# Substitutions in a helical minibinder against ribosome-binding factor A

A lone phenylalanine on a strand is the only aromatic residue at this site on ribosome-binding factor A from Desertifilum. Aspartates lie beside it, and the site continues along a helical stretch rich in leucine and isoleucine to an acidic tail. Every structure here is predicted, and each verdict on binding is computed from those models rather than measured.

Target sequence: MATGRRVSRVASLIKREISQMLLNDIKDDRVGAGMVSVTDVDVSGDLQHAKVFVSIYGTDEARAETMEGLRSATPFVRSELGQRVRLRRTPEVIFLEDRSLERGDRILHLIDQLKPLSSSMDEEDIGAEE

Starting binder sequence: HSEEELRRFMRRHNRMKRNAKEAFQEVAEVIEDSGMPSSTQEKLREVLRERQEDFERRAQKRLERFLRRMQ

This is the structural model for those sequences.
């Protein structure tokens, strides 16, 4: 059973190795369509699954093309990871686009919409207590 | 002052708190379902928690002001 510290350490190691592979080793031309960086890796507690989040700079078309290339390259990446990171079993790898800038901003706006609940916007009569 | 005023205030006050709690819970679900990295989700949950604590603090102050005025 893996500890939170061990899970975190494995995630950092995977992030480093896959970042190096993206720079040097993946030969699929679609991966070069946009600028790709690994932003985060979430590893399951049993160390069997790794979600590799990537940020891609480019047009919508370049981003889609890059994700398709990464999906195609996944077996190669997993095989290379197994050689570079000596775990008892190599985790399954899935590449996910990191849309946190867009999605996080949307959620912060949702949180800001809760402000009126503090200012008693729900009922017009409440303001009369002053 | 009247006991009717207090009952009306307390009904509105409790409804406001209930509605806010439901709204905060809905945003927490949006965060959970977002598909973002776990670290990002946790940061957003902390922002949400801070906003909820601020709401509860302000709601308590409103109640205290009302009760002072009833004296």
């Amino acid at each position: 059973m893996a500890t939170g510290r061990r899970v975190s350490r494995v995630a950092s190691l995977i992030k480093r190795e896959i970042s190096q592979m993206l720079l040097n080793d993946i030969k699929d031309d679609r991966v070069g369509a946009g600028m790709v960086s690994v932003t985060d890796v979430d590893v399951s507690g049993d160390l069997q699954h790794a979600k590799v989040f990537v940020s891609i700079y480019g047009t919508d078309e370049a981003r889609a093309e890059t994700m398709e290339g990464l999906r195609s390259a996944t077996p190669f990446v997993r095989s290379e990871l197994g050689q570079r990171v000596r775990l008892r079993r190599t985790p399954e790898v899935i590449f996910l686009e990191d849309r946190s800038l867009e999605r996080g901003d949307r959620i912060l706006h949702l949180i800001d919409q809760l402000k009126p609940l503090s200012s008693s916007m729900d009922e017009e009569d409440i303001g009369a207590e002053e | 002052h009247s006991e009717e005023e207090l009952r009306r205030f307390m009904r509105r006050h409790n409804r406001m708190k209930r509605n806010a709690k439901e709204a905060f819970q809905e945003v927490a679900e949006v965060i959970e379902d977002s598909g973002m990295p776990s670290s990002t989700q946790e940061k957003l949950r902390e922002v949400l928690r801070e906003r909820q604590e601020d709401f509860e603090r302000r709601a308590q102050k409103r109640l205290e002001r009302f009760l002072r005025r009833m004296q």

The 71-residue binder has two helices joined by a loop. Its loop residue Pro37 rests against the target's Phe53, Asp40 and Asp98, while its helices flank the target's Ile107, Leu108, Leu110, Ile111, Leu114 and Leu117. Each step modifies the best design so far and is compared with it.

## 1. R49E

R49E leaves predicted binding essentially unchanged. Neither arginine nor glutamate at this second-helix position keeps a contact with the target, which probably explains why the charge reversal is tolerated. Elsewhere, the binder's Arg58 comes to touch the target's Ser118. The starting design is kept.

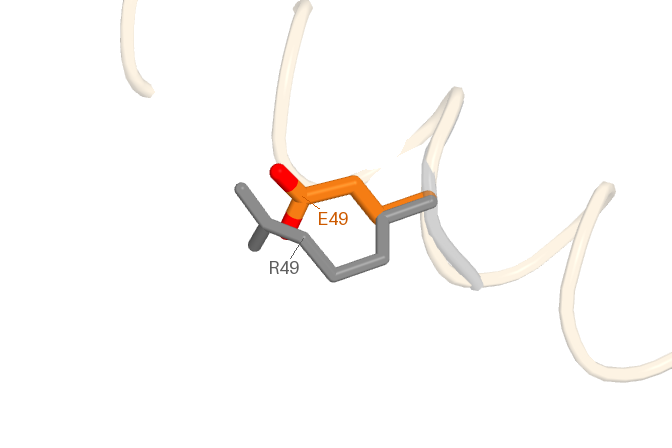
R49E, with no target residue near enough to draw; close-ups show the old side chain in gray, the new one in orange and target residues in blue. Here and below, any dashes link polar atoms that lie close in one sampled model; the text counts only contacts that most of the models share.

## 2. L44P

L44P is predicted to impair binding. Leu44, in the binder's second helix, lies against the target's Ile107 and Leu108, whereas proline reaches only Ile107. The binder's Val30 also loses Ile107, and new contacts elsewhere do not compensate. Proline is short and lacks the amide hydrogen that a helix needs, so poorer packing and backbone strain are both plausible causes. Leucine stays.

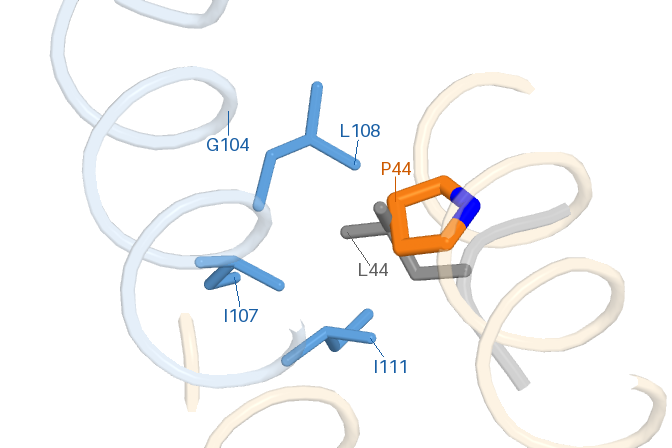
L44P beside the target's Gly104, Ile107, Leu108 and Ile111.

## 3. V30L + D54N

The calculation is indifferent to V30L + D54N. In the binder's first helix, Val30 sits against the target's Ile107 and Leu110, which leucine, though larger, only grazes. In the second helix, asparagine gives up the faint contact of Asp54 with the target's Ser118. These contacts appear to have some slack, and neither substitution is retained.

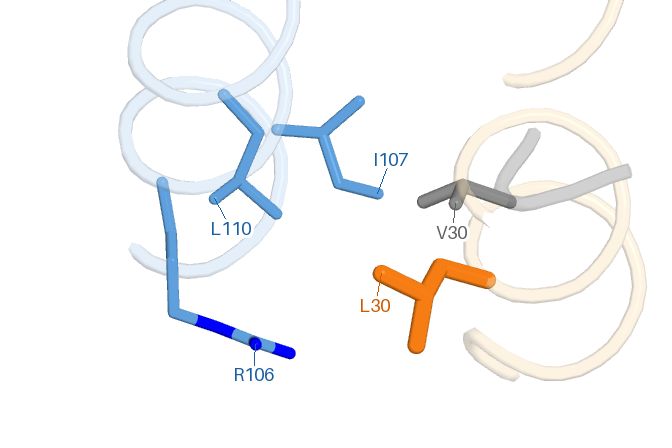
V30L near the target's Arg106, Ile107 and Leu110.

## 4. R51W + R69K

R51W + R69K is strongly disfavored by the calculation, which cannot place the binder reliably. Beforehand, Arg51 in the binder's second helix lies along the target's Ile111, hydrogen-bonds to its backbone and forms a salt bridge with the target's Asp112. The binder's Arg69 has no lasting contact. A rigid, bulky indole at position 51 is the likelier cause, but the pair is not separated. Both substitutions are discarded.

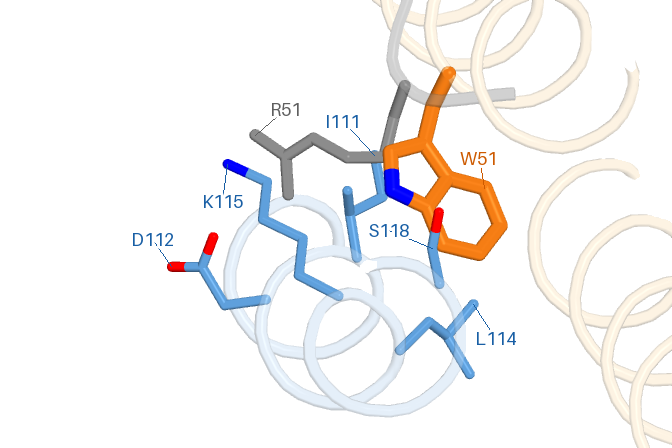
R51W among the target's Ile111, Asp112, Leu114, Lys115 and Ser118.

## 5. A20V + R51L

With A20V + R51L, predicted binding holds steady. Valine in the binder's first helix firms up a marginal contact with the target's Leu117, although the binder's Phe55 loses that residue. Leu51 trades the arginine's hydrogen bond and salt bridge for contacts with the target's Leu114 and Lys115. The polar bonds thus seem dispensable, unless the new packing offsets their loss. The pair is not adopted.

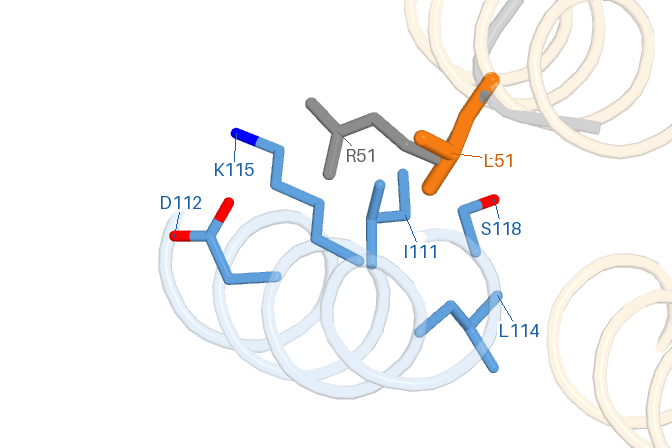
R51L with the target's Ile111, Asp112, Leu114, Lys115 and Ser118.

## 6. M36L + S38R

M36L + S38R is neither favored nor disfavored by the calculation. In the binder's loop, leucine keeps methionine's contact with the target's Arg103 and exchanges the target's Ser100 for Arg99. At the start of the second helix, Arg38 preserves the backbone hydrogen bond to the target's Asp42, but rests against that residue where serine's side chain hydrogen-bonded to it. The binder's Thr40 gains a hydrogen bond to Ser100. These exchanges may cancel, and the starting design stands.

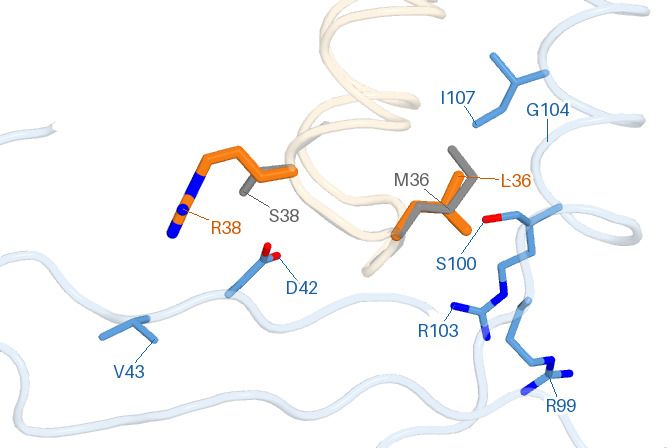
M36L + S38R amid the target's Asp42, Val43, Arg99, Ser100, Arg103, Gly104 and Ile107.

## 7. L44M

L44M makes no appreciable difference to predicted binding. Methionine covers the target's Ile107 and Leu108 as leucine does, and the binder's Met36 now reaches Ile107 too. Unlike proline, methionine suits a helix and spans both target side chains, which may be why it is tolerated. It is not carried forward.

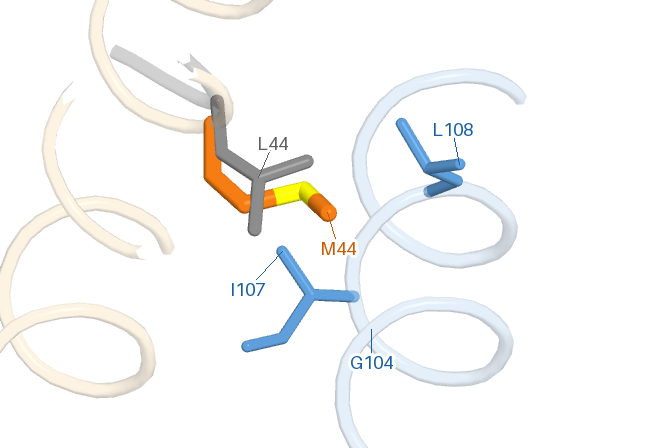
L44M next to the target's Gly104, Ile107 and Leu108.

## 8. F9L + R62Q

The predicted stability of the complex is about the same after F9L + R62Q. Position 9, in the binder's first helix, stays clear of the target with either side chain. In the second helix, Gln62 meets the target's Met121, where arginine had no persistent partner. That peripheral contact is apparently worth little, and the pair is set aside.

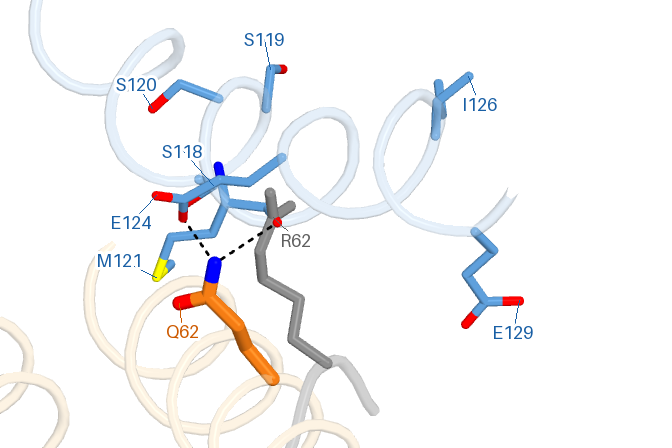
R62Q near the target's Ser118, Ser119, Ser120, Met121, Glu124, Ile126 and Glu129.

## 9. D54S + F55Y

D54S + F55Y has a neutral effect on predicted binding. Serine drops the slight contact of the binder's Asp54 with the target's Ser118. Next door, tyrosine keeps the contacts of Phe55 with the target's Leu117 and Ser118 and extends to Met121. Either aromatic ring seems adequate for this surface, so the starting design remains.

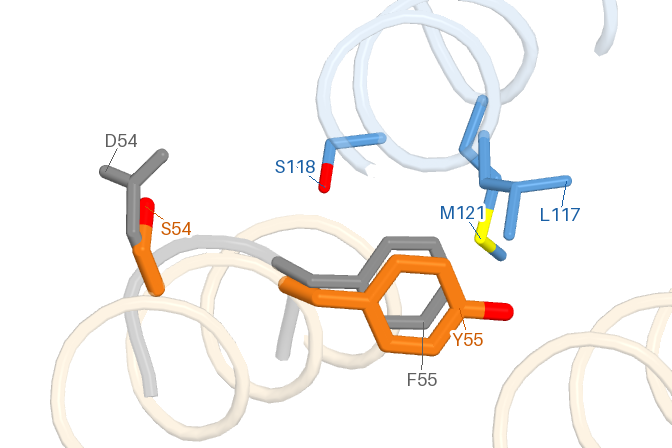
D54S + F55Y facing the target's Leu117, Ser118 and Met121.

## 10. R15N + P37E

R15N + P37E is predicted to destabilize the complex severely, and no trustworthy binding mode emerges. Arg15, in the binder's first helix, has no regular target partner, but Pro37 lies against the target's Phe53, Asp40 and Asp98. Glutamate would bring negative charge between those aspartates and remove a ring that stiffens the loop. This makes P37E the likelier culprit, though it is not tested alone. Neither substitution is kept.

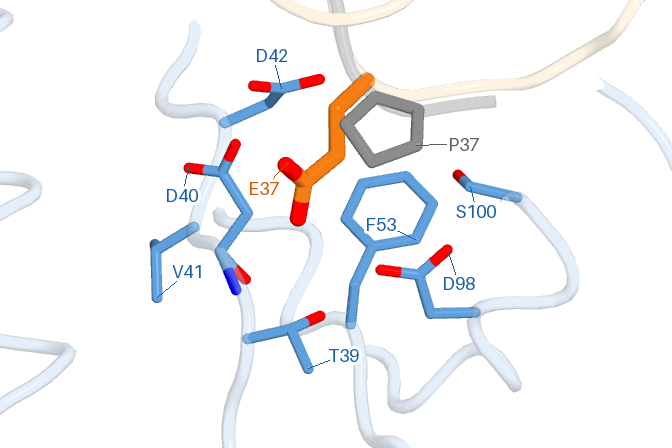
P37E, laid onto the earlier design's pose, with the target's Thr39, Asp40, Val41, Asp42, Phe53, Asp98 and Ser100.

## 11. S38R + R51S

S38R + R51S is predicted to improve binding. The binder's Arg38 again keeps the backbone hydrogen bond to the target's Asp42 and leans on that residue, and now also hydrogen-bonds to the backbone of the target's Val43. Ser51 gives up the arginine's polar bonds and only brushes the target's Ile111. Farther away, the binder's Arg12 and Arg62 gain salt bridges to the target's Glu124.

Since S38R was neutral alongside M36L, the credit cannot go to it alone. The small serine may let the helix settle differently. This variant becomes the best design so far.

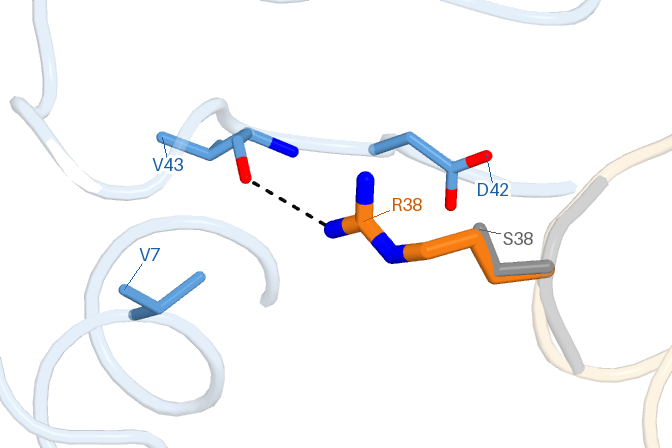
S38R beside the target's Val7, Asp42 and Val43.

## 12. V47K

V47K is predicted to diminish binding. Val47, in the binder's second helix, nestles against the target's Leu108 and Ile111, and lysine retains only Leu108. Lost packing and the cost of placing a charge on a nonpolar surface probably both contribute. Valine is kept.

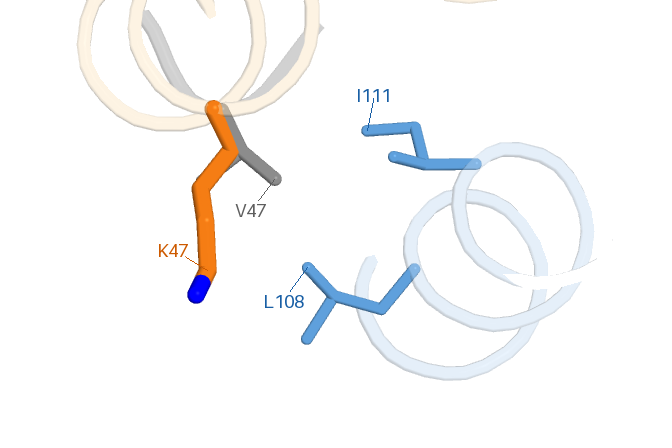
V47K against the target's Leu108 and Ile111.

## 13. M36P

The calculation heavily disfavors M36P, leaving the binder's position uncertain. Met36 normally reaches from the binder's loop to the target's Ser100 and Arg103. Leucine was tolerated here alongside S38R, so methionine itself seems unnecessary. Proline, however, shortens the side chain and constrains the backbone just before Pro37, which may distort the turn. The substitution is rejected.

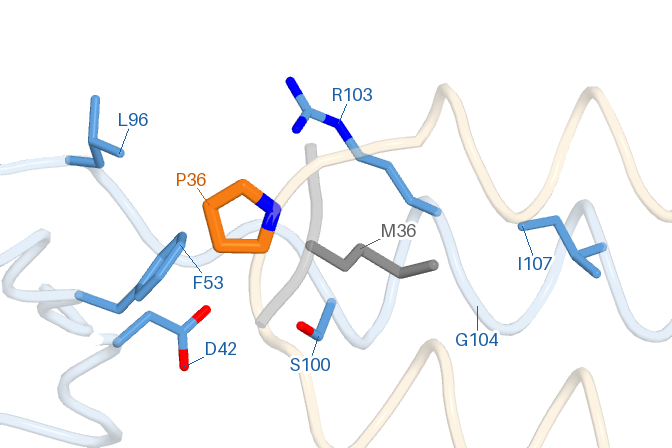
M36P, laid onto the earlier design's pose, with the target's Asp42, Phe53, Leu96, Ser100, Arg103, Gly104 and Ile107.

## 14. D54E

D54E leaves the predicted stability of the complex about level. Glutamate, like aspartate, only skims the target's Ser118. Together with the asparagine and serine variants, this suggests that binder position 54 contributes little. Aspartate stays.

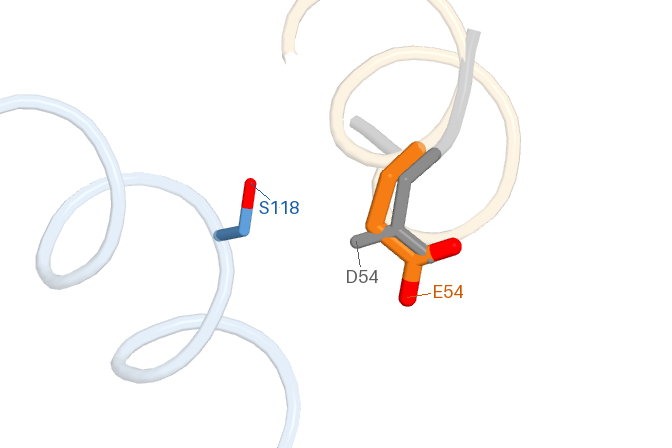
D54E near the target's Ser118.

## 15. R38E

R38E is predicted to destabilize the complex. The binder's backbone hydrogen bond to the target's Asp42 survives, but the side-chain contact with Asp42 and the hydrogen bond to the target's Val43 backbone disappear. Glutamate cannot donate that bond, and its charge probably repels the aspartate. Arg38 is retained.

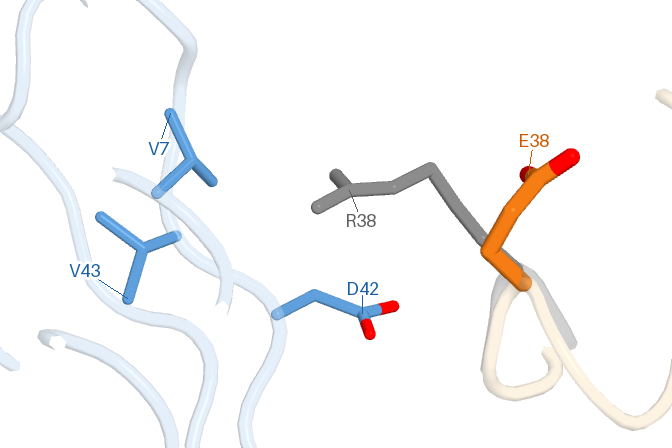
R38E beside the target's Val7, Asp42 and Val43.

## 16. L44Y

L44Y is predicted to boost binding. Tyrosine keeps the contacts with the target's Ile107 and Leu108 and adds Gly104. Glycine has no side chain, so it likely leaves a hollow on the target helix that a flat ring fills better than leucine, methionine or proline.

The binder's first helix also gains contacts: Met16 with the target's Ser120, Ala20 with Leu117, and Val27 with Leu114. Meanwhile, the binder's Arg12, Val30 and Val47 lose the target's Glu124, Ile107 and Leu108, respectively. Tyr44 joins the best design so far.

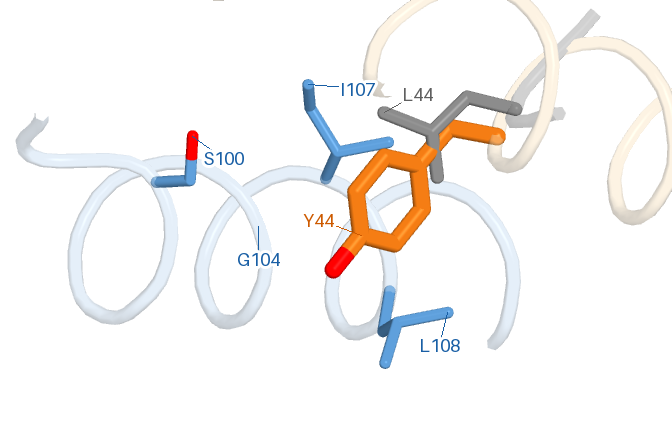
L44Y with the target's Ser100, Gly104, Ile107 and Leu108.

## 17. V47K + R62K

V47K + R62K is disfavored by the calculation. The binder's Lys47 touches the target's Leu108 instead of Ile111. Lys62 keeps arginine's contact with the target's Met121 and adds a hydrogen bond to the Ser118 backbone and a salt bridge with Asp122, while the binder's Arg65 loses its hydrogen bond to the Met121 backbone. Because V47K was unfavorable alone, it probably accounts for the decline despite these new polar bonds. Both substitutions are dropped.

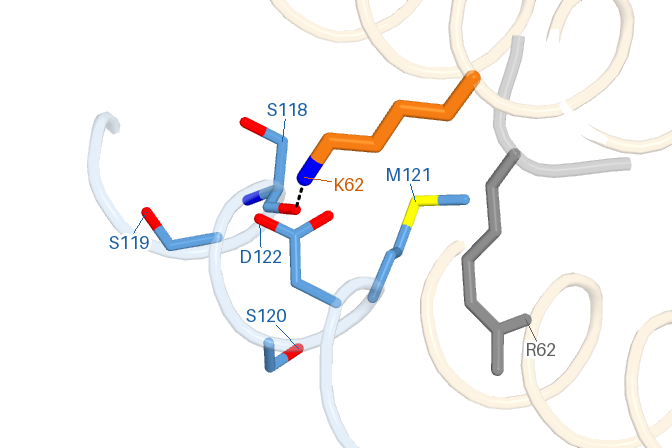
R62K alongside the target's Ser118, Ser119, Ser120, Met121 and Asp122.

## 18. R12K + T40A

R12K + T40A is predicted to stabilize the complex. In this design, neither arginine nor lysine at position 12 of the binder's first helix holds a target contact. Early in the second helix, Ala40 only grazes the target's Ser100, as threonine did. The contacts do not explain the gain. Alanine's greater helix propensity could help, but neither substitution is isolated. Both are carried forward.

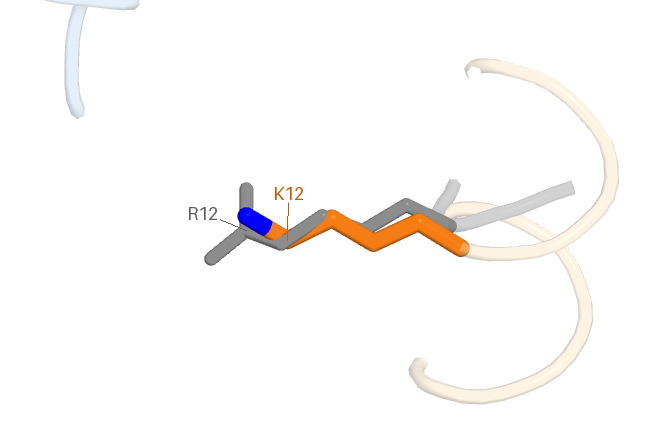
R12K, with no target residue close enough to draw.

## 19. P37W + S39K

P37W + S39K is predicted to impair binding greatly, with no dependable placement of the binder. The pair replaces both the proline that meets the target's Phe53, Asp40 and Asp98 and the serine that hydrogen-bonds to the target's Asp40. Tryptophan may be too bulky for the turn, and lysine may be too long to mimic serine despite its complementary charge. Their effects cannot be separated, and neither is adopted.

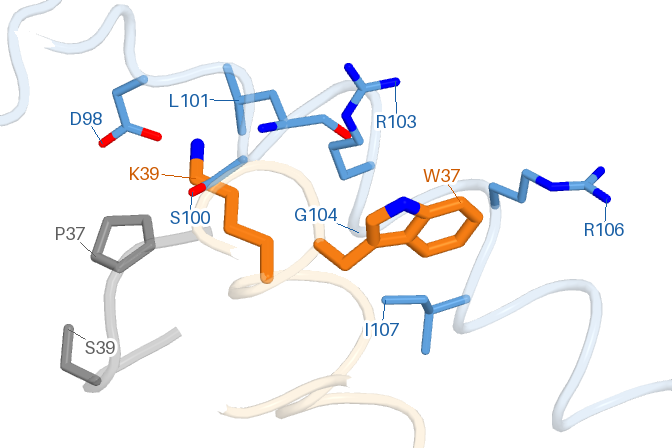
P37W + S39K, laid onto the earlier design's pose, with the target's Asp98, Ser100, Leu101, Arg103, Gly104, Arg106 and Ile107.

## The resulting design

The best design overall comes from step 18 and carries R12K + S38R + T40A + L44Y + R51S. Its interface is modelled with confidence, and it is predicted to bind far better than the starting design.

Final binder sequence: HSEEELRRFMRKHNRMKRNAKEAFQEVAEVIEDSGMPRSAQEKYREVLRESQEDFERRAQKRLERFLRRMQ

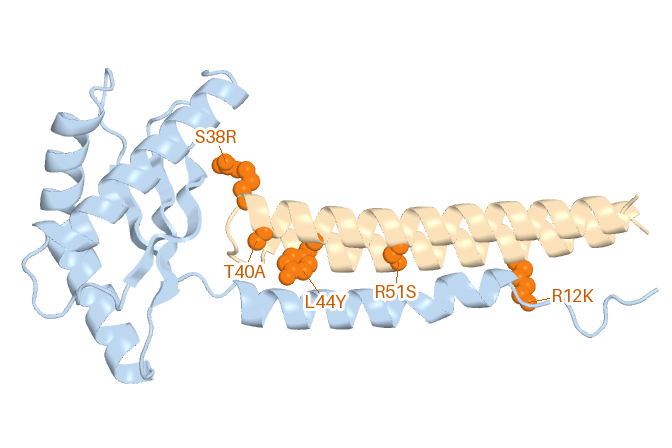
The whole final complex, with the target in pale blue, the binder in pale orange and side chains that differ from the start as orange spheres.

## What the target wants from a binder

Along the target's helix, the predictions favor nonpolar coverage. Binder position 44 does best with tyrosine, whose ring spans the target's Gly104, Ile107 and Leu108. The binder's Val47 and Leu48 cover the target's Ile111, while its Ala20, Phe24, Val27, Val30, Ile31 and Phe55 complete the surface facing the target's Ile107, Leu110, Leu114 and Leu117. Proline at 44 and lysine at 47 are disfavored. At 51, serine or leucine is compatible with predicted binding, whereas tryptophan is suspect, each judged only within a pair.

At the target's acidic strands, the predictions favor preserving the binder's turn: methionine or leucine at 36, proline at 37 against the target's Phe53, arginine at 38 by the target's Asp42 and Val43, and serine at 39 bonded to the target's Asp40. Proline at 36 and glutamate at 38 are best avoided. So is replacing Pro37, although that evidence comes only from double substitutions.

Toward the target's tail, the final design surrounds Met121 and pairs the binder's Arg58 with the target's Asp122, and its Arg69 with Glu124 and Asp125. Extra contacts in this region do not reliably improve predicted binding. The calculation most clearly favors an intact turn, a well-filled nonpolar groove and no negative charge facing the strand aspartates.